Q: The target is a TfoX N-terminal domain-containing protein: MKIPHPEKESMDFFQSLVPEDTRVTVRPMFGNISAFVNGNMFFGLFGNDLFLRLSDEDRKGLLRNKGASVLEPMKGRPMKDYVVVPKAWRDRPETVSSWITKALEWSSKLPPKKTKK

The starting design is a 68-residue minibinder: MPFFEGMTKEELIEYVRKTGNKRFYTAYEIYKAAKKKSPEALKFVYSVFVKIFSDAEIDFILEMVENQ

Predicted complex (target, then binder):
């Protein structure tokens, strides 16, 4: 089993939505890419799946939307705090941006992680 | 499955590298097993991971284990 790689369109969409915030760092990982705040991952790609780390309340709210799902990089091993946005939202970047803002705000309150080299 | 107990750091590095494109999944299982075993096992495994993966990659593996 291989880690999926994003298509160019998915990568371009991800990059277009990275917040313009000096606290945000973007790092490649396993051929994919994610955004971090204070060392905490909050927004990223796993293959063509765009995911967010959210508070419990916001996670539940996003999951009410048709096509949303819990991020599951390994079959049977979901990442509870992480939600994949519906693919239909590729046509609604403002909606995705508003949820990215929620993810950034939540993750900025988490204890810092030392992810330096 | 035989856990990595008894392996040197170099042996475990080679073990993980030999799995090629599966190294993310291999690392996940190794870290999970180390977490169950002891803090010392975690330190050993982490010292191996820093030789194989970037900091961002290690963070993703650890997050996946912690967010089960």
């Amino acid at each position: 089993m291989k880690i999926p790689h994003p298509e160019k369109e998915s990568m371009d969409f991800f990059q277009s939505l990275v917040p313009e915030d000096t606290r945000v760092t973007v790092r490649p990982m396993f051929g994919n890419i994610s955004a971090f705040v204070n060392g905490n991952m909050f927004f990223g790609l796993f293959g063509n799946d765009l995911f967010l780390r959210l508070s419990d309340e916001d996670r539940k709210g996003l999951l009410r939307n048709k096509g949303a799902s819990v991020l599951e990089p390994m079959k049977g091993r979901p990442m509870k705090d992480y939600v994949v946005v519906p693919k239909a939202w590729r046509d609604r970047p403002e909606t995705v941006s508003s949820w990215i803002t929620k993810a950034l705000e939540w993750s900025s309150k988490l204890p810092p992680k030392k992810t330096k080299k | 499955m035989p856990f990595f107990e008894g392996m040197t750091k170099e042996e475990l590095i080679e073990y993980v590298r030999k799995t090629g494109n599966k190294r993310f999944y291999t690392a996940y299982e190794i870290y999970k097993a180390a977490k169950k075993k002891s803090p010392e096992a975690l330190k050993f495994v982490y010292s191996v991971f820093v030789k194989i993966f970037s900091d961002a990659e290690i963070d993703f593996i650890l997050e996946m284990v912690e967010n089960q």

How does it sit on the target?

A: The structures and binding outcomes described here are all computed predictions, not measurements. The binder mainly uses helices 2 and 4. On helix 4, F60 lies among target M29, F30, M41, F46, P73 and M79, with binder M64 nearby. Binder E57 hydrogen bonds to the backbone of target F30, E63 forms salt bridges with target R53 and K113, and N67 pairs backbones with target K80. On helix 2, F24 rests against target I3 and F30, while Y25 and Y28 meet target M74.

Q: Does the substitution E57D make the binder stick better?

A: No, it makes predicted binding worse. Binder E57 lies against target M29 and F30 and bonds to the F30 backbone, whereas the variant has no reliable placement. Aspartate keeps the charge but is one carbon shorter, so reach may matter. The starting design remains the reference, meaning the best so far.

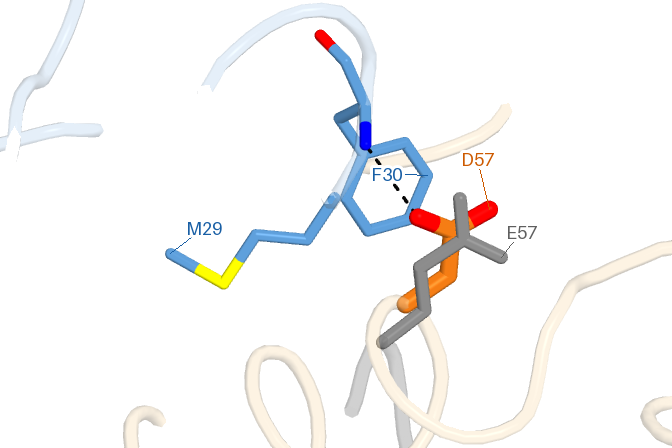
E57D beside target M29 and F30, with the old side chain gray, the new one orange and target residues blue. Only one of the repeated predictions is pictured each time, with dashes for its possible hydrogen bonds; the description keeps to bonds found in a majority of the models.

Q: Is it correct to say that E29M outperforms the reference?

A: No, predicted performance is on par, so it is not adopted. Glutamate and methionine at this helix 2 position both only graze target M74 and R77. Binder F24 and Y25 gain contacts with target P73, without evident benefit.

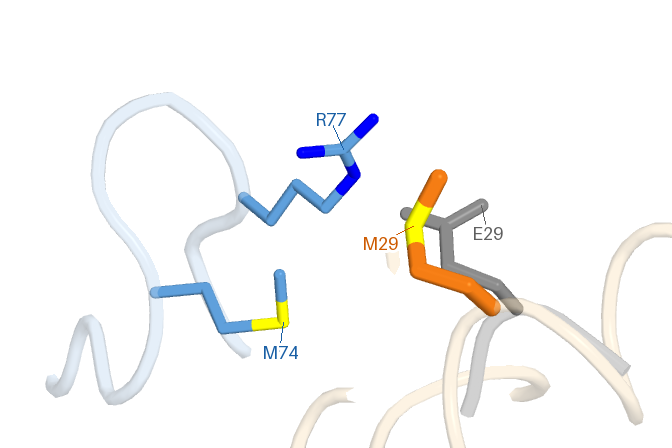
E29M near target M74 and R77.

Q: Does K22M/D55E retain, exceed or fall short of the reference's binding?

A: It is predicted to retain it, and the reference stands. On helix 2, methionine settles against target M1, which lysine only brushes. On helix 4, glutamate keeps the aspartate's contact with target T115 but loses K117. These changes may be minor or may cancel.

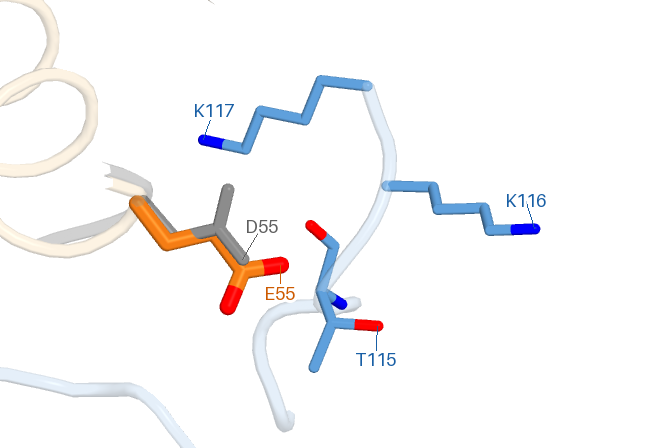
D55E with target T115, K116 and K117.

Q: F24K: keep or toss?

A: Toss; predicted binding worsens sharply. Binder F24 covers target I3 and F30, and with lysine no convincing complex forms. Placing a charge against these nonpolar side chains is probably costly.

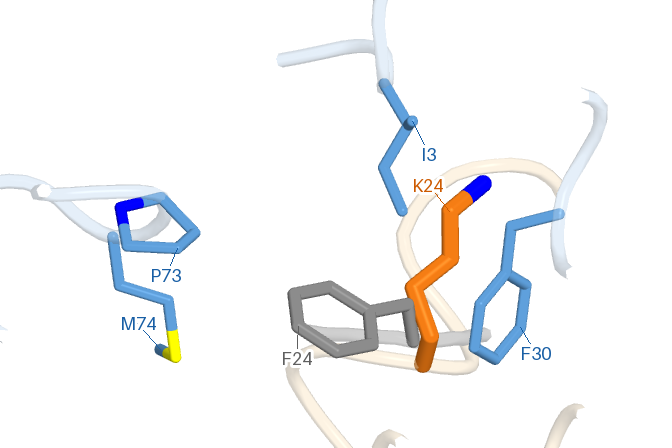
F24K with target I3, F30, P73 and M74.

Q: Could Q68F boost affinity?

A: No, it is expected to reduce it. The binder's terminal Q68 leans on target R77 and bonds through its own backbone to target K80. The variant's placement is uncertain; an aromatic ring may suit these charged surroundings poorly.

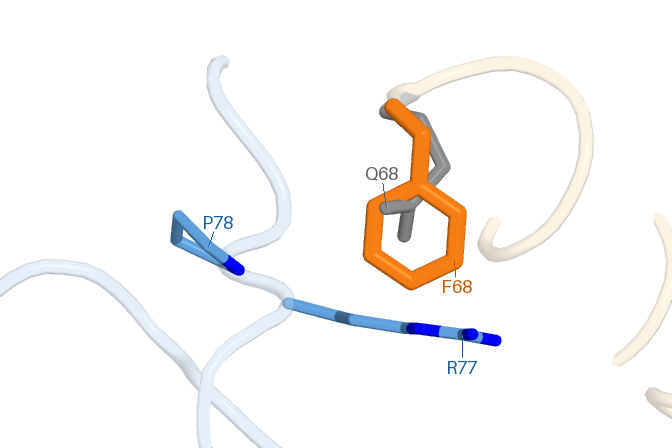
Q68F beside target R77 and P78.

Q: Does F24Y/E57Y give a tighter hold on the target?

A: No, predicted binding is far worse. In the reference, both positions touch target F30, and the variant has no dependable pose. One tyrosine adds a hydroxyl at a nonpolar patch, and the other replaces a hydrogen-bonding carboxylate with a bulky ring. Either could be responsible.

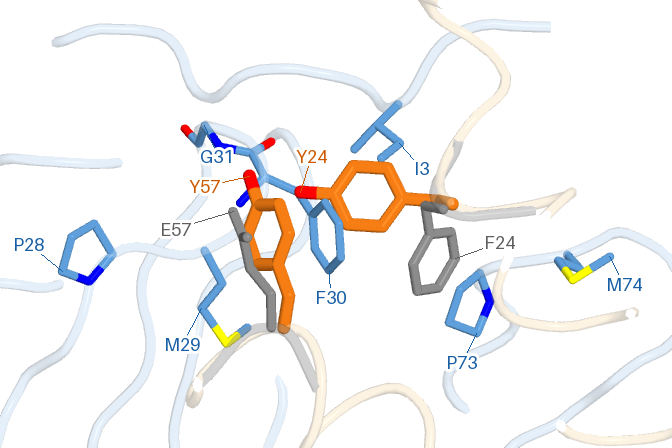
F24Y/E57Y laid onto the earlier design's pose, with target residues including I3, M29 and F30.

Q: Would M64F outperform the reference?

A: Yes, it is predicted to, and it becomes the new reference. On helix 4, phenylalanine keeps methionine's contacts with target P73, M74 and M79 and adds R77. The broad, rigid ring plausibly covers this patch more fully. Nearby, binder F24 and Y25 gain contact with target P73 while binder F60 loses it.

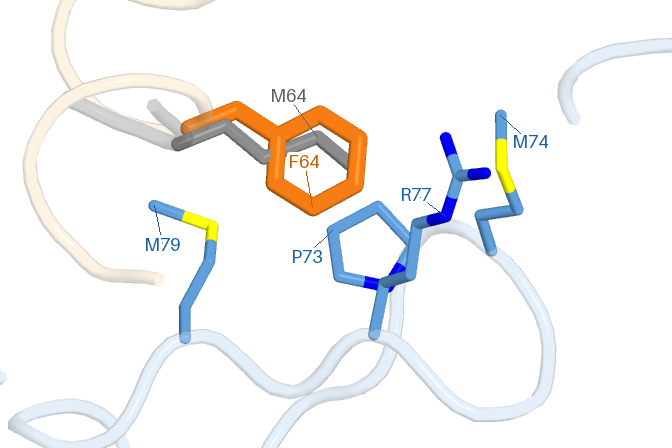
M64F among target P73, M74, R77 and M79.

Q: With F64 in place, does Y28F match, exceed or fall short of the reference?

A: It matches it in predicted binding and is not carried forward. In this reference, binder Y28 lies against target M74 and R77 and hydrogen bonds to R77. Phenylalanine keeps the packing without the bond, suggesting that the hydroxyl contributes little.

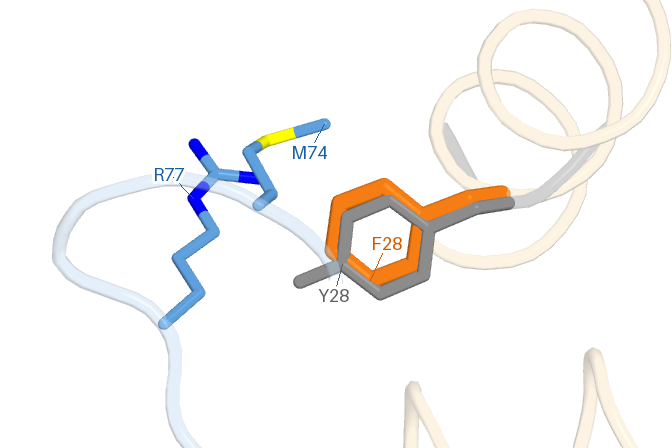
Y28F with target M74 and R77.

Q: Keep or toss E57Y/D59H?

A: Toss; modelled binding falls steeply, with no trustworthy pose. Binder D59, on helix 4, only skims target F36, whereas E57 bonds to the target F30 backbone. Losing that bond would fit every trial at position 57 so far, but the histidine may also contribute.

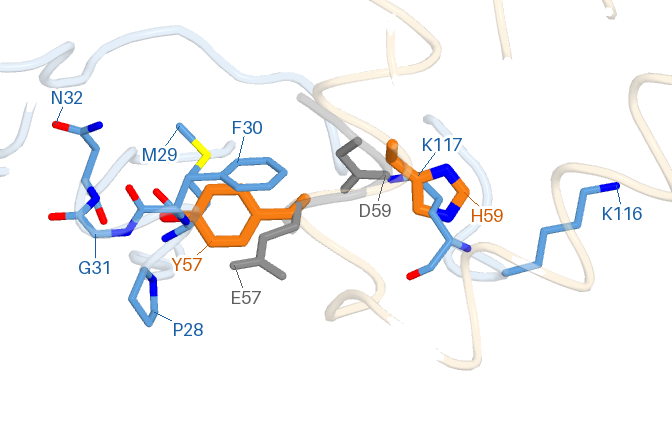
E57Y/D59H laid onto the earlier design's pose, with target residues including M29, F30, K116 and K117.

Q: Could F64L strengthen binding?

A: No, it is predicted to weaken it, so F64 stays. Leucine touches target M74 and M79 but loses P73 and R77, although binder F60 and Q68 pick those up, respectively. Being nonpolar seems insufficient here without the ring's breadth.

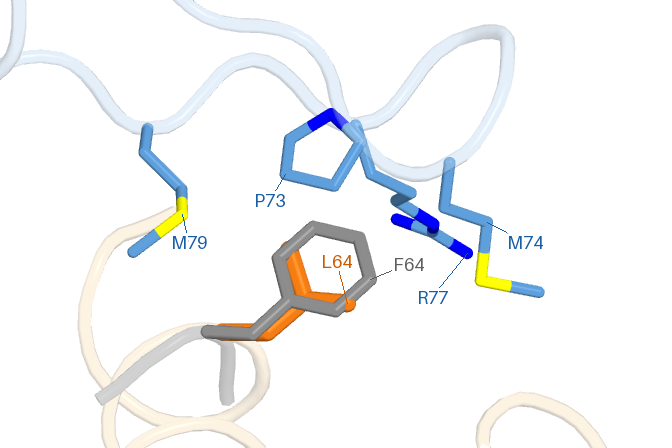
F64L among target P73, M74, R77 and M79.

Q: Does F24L/D59Q make the binder stick better?

A: Yes, predicted binding improves, and both substitutions join the reference. Binder L24 keeps target I3 and F30 and trades P73 for F46. Where aspartate hardly reaches target F36, Q59 rests against it and hydrogen bonds to the target G39 backbone, as an amide donor can. Binder N21 and R23 also engage target I3. The trial does not show how the two substitutions share the credit.

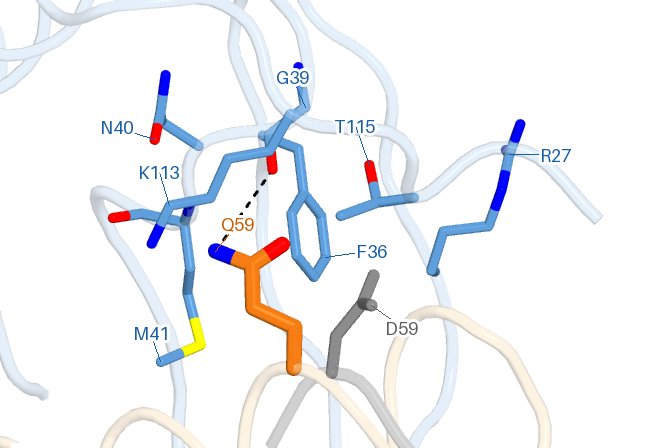
D59Q with target residues including F36, G39 and M41.

Q: Is it fair to say that E63D beats this reference?

A: No, it is predicted to underperform by a wide margin. Binder E63 packs against and hydrogen bonds to target Y82, and forms a salt bridge with target K113. Aspartate holds no lasting contact, probably because its shorter side chain cannot deliver the charge to those partners.

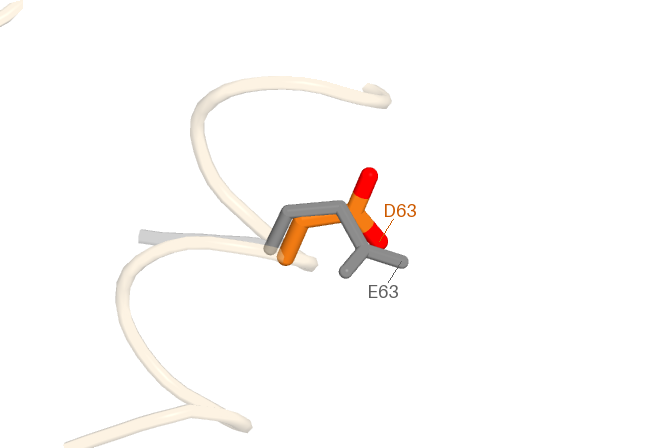
E63D with the old binder laid onto the new pose, and no target residue close enough to draw.

Q: Does Y25W/F53V retain, exceed or fall short of the reference's binding?

A: It falls far short in the prediction, and its placement is unreliable. Binder Y25 touches target M1, K2, I3 and M74 and bonds to the P73 backbone, while binder F53, in a loop, meets target F30. Tryptophan is larger and lacks the hydroxyl, and valine has less reach, so either might hurt.

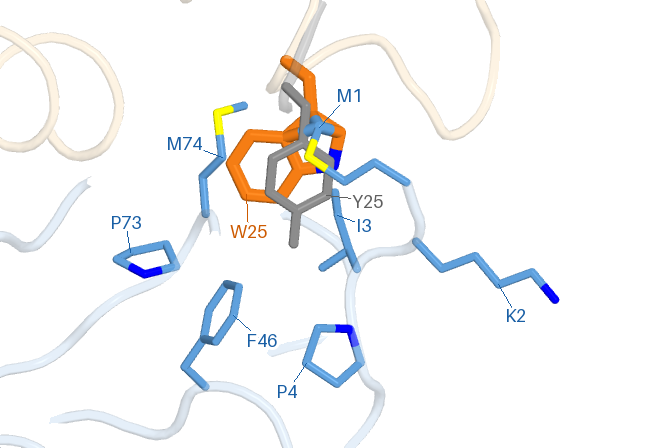
Y25W with target residues including M1, K2, I3, P73 and M74.

Q: N21W/N67E: keep or toss?

A: Toss; computed binding is much worse. At loop position 21, tryptophan preserves the contact with target K2 and the backbone bond to I3, and adds H5. On helix 4, E67 loses asparagine's hold on target M79, K80 and D81, perhaps through repulsion from D81. That points toward N67E, but it is not tested alone, and binder R23 also loses target I3.

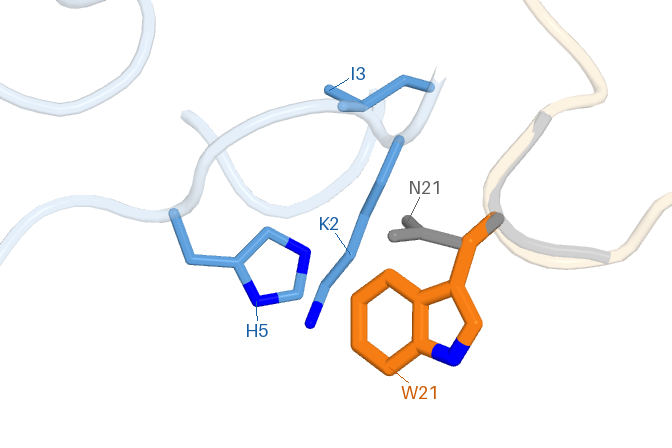
N21W beside target K2, I3 and H5.

Q: Could K22F raise affinity?

A: No, predicted binding stays level, and the reference is unchanged. Phenylalanine lies against target M1 and K2, where lysine scarcely reaches M1, while binder D55 loses target K116. Extra packing at the end of the target chain seems to offer little.

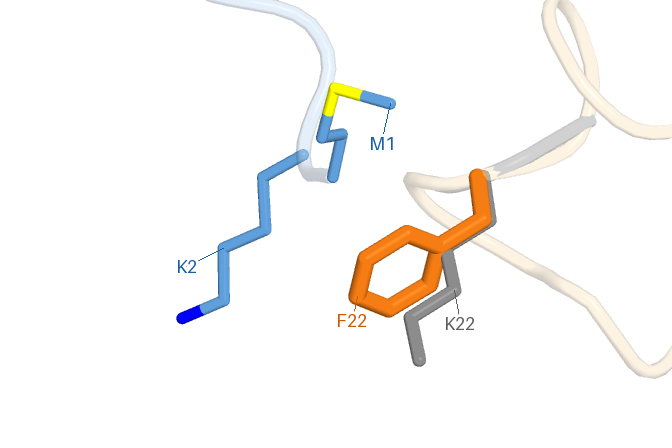
K22F beside target M1 and K2.

Q: Does R23P help the binder hold on?

A: No, it makes predicted binding far worse. Binder R23 lies along target I3 and F30, but proline keeps no stable contact, and the backbone bond between binder N21 and target I3 disappears. Proline removes a long side chain and a backbone NH, and may reshape the start of helix 2.

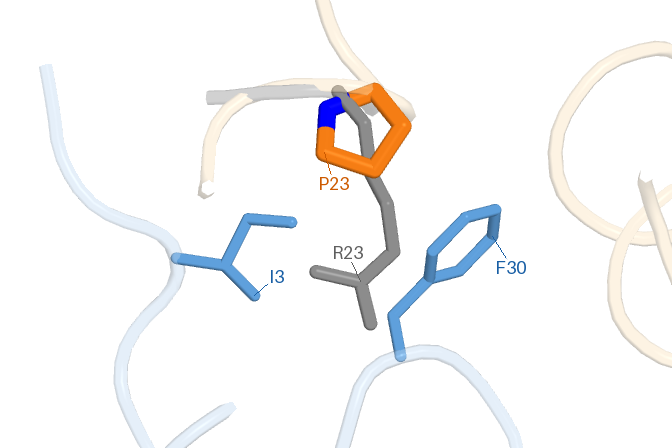
R23P with target I3 and F30.

Q: Is it correct that L24A outperforms the reference?

A: No, its modelled binding is much weaker. Alanine still touches target I3 and F30 but misses F46, and binder R23 loses both I3 and F30. A methyl group probably leaves this hydrophobic site underfilled.

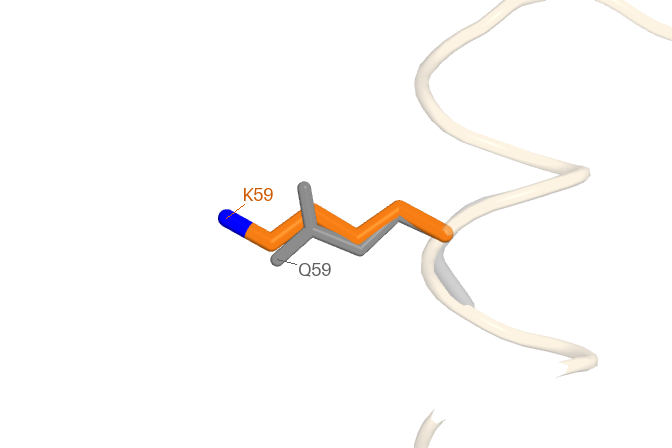
L24A with target I3, F30 and F46.

Q: Does Q59K equal, surpass or trail the reference?

A: It trails far behind in predicted binding. Glutamine's contact with target F36 and bond to the G39 backbone vanish, lysine finds no consistent partner, and the binder sits differently. A positive charge may be unwelcome near target R27 and K113, though the changed pose leaves the cause uncertain.

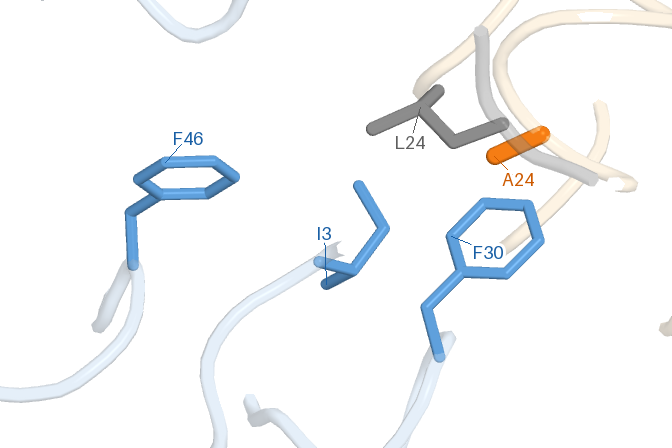
L24A with target I3, F30 and F46.

Q: Keep or toss K22S?

A: Keep; predicted binding improves, making this the reference. Where lysine only brushes target M1, serine hydrogen bonds to its backbone. Binder F60 also gains target F51, while binder N21 loses target K2. Since the methionine and phenylalanine variants add packing without benefit, the hydrogen bond is a plausible explanation.

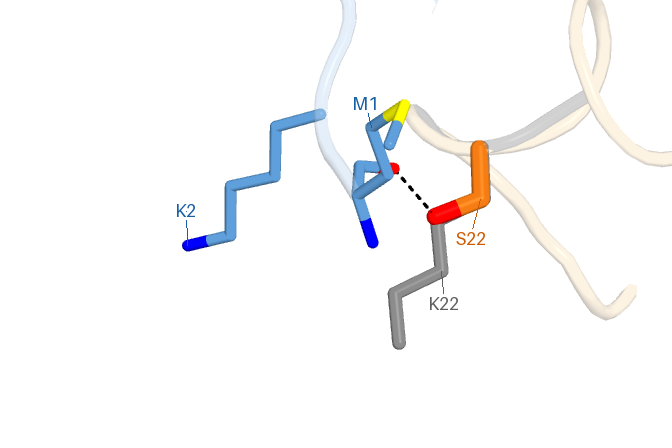
K22S beside target M1 and K2.

Q: Which design is best overall?

A: The one carrying K22S/F24L/D59Q/F64, its position 64 coming from M64F. It is predicted to bind far better than the start, with a confidently modelled interface. Its sequence is: MPFFEGMTKEELIEYVRKTGNSRLYTAYEIYKAAKKKSPEALKFVYSVFVKIFSDAEIQFILEFVENQ

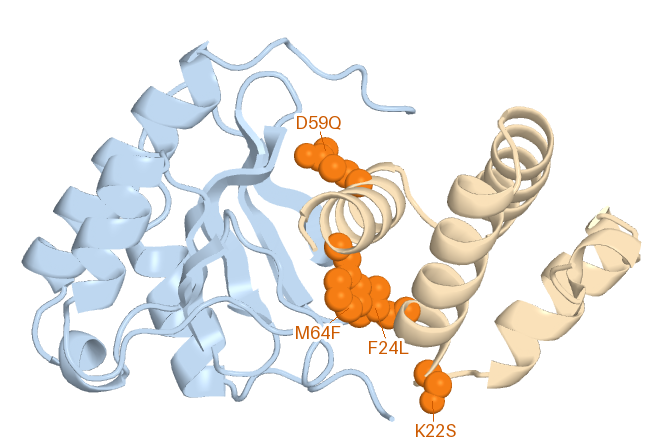
The final complex, with the target pale blue, the binder pale orange and side chains that differ from the start as orange spheres.

Q: What does this target want from a binder?

A: The predictions favor a well-filled hydrophobic center. Binder F60 sits among the target's methionines and phenylalanines, a ring at 64 covers target P73, R77 and M79, and a substantial nonpolar residue at 24, such as leucine, meets target I3, F30 and F46.

Around that center, they favor polar groups with suitable reach: glutamate at binder positions 57 and 63, glutamine at 59 and serine at 22, several of them bonding to the target backbone. Binder R23 and Q68 are worth preserving, as are Y25, F53 and N67, though the evidence for those three comes from paired substitutions.

They disfavor shortening either glutamate, lysine at 24 or 59, alanine at 24, leucine at 64, proline at 23 and phenylalanine at 68.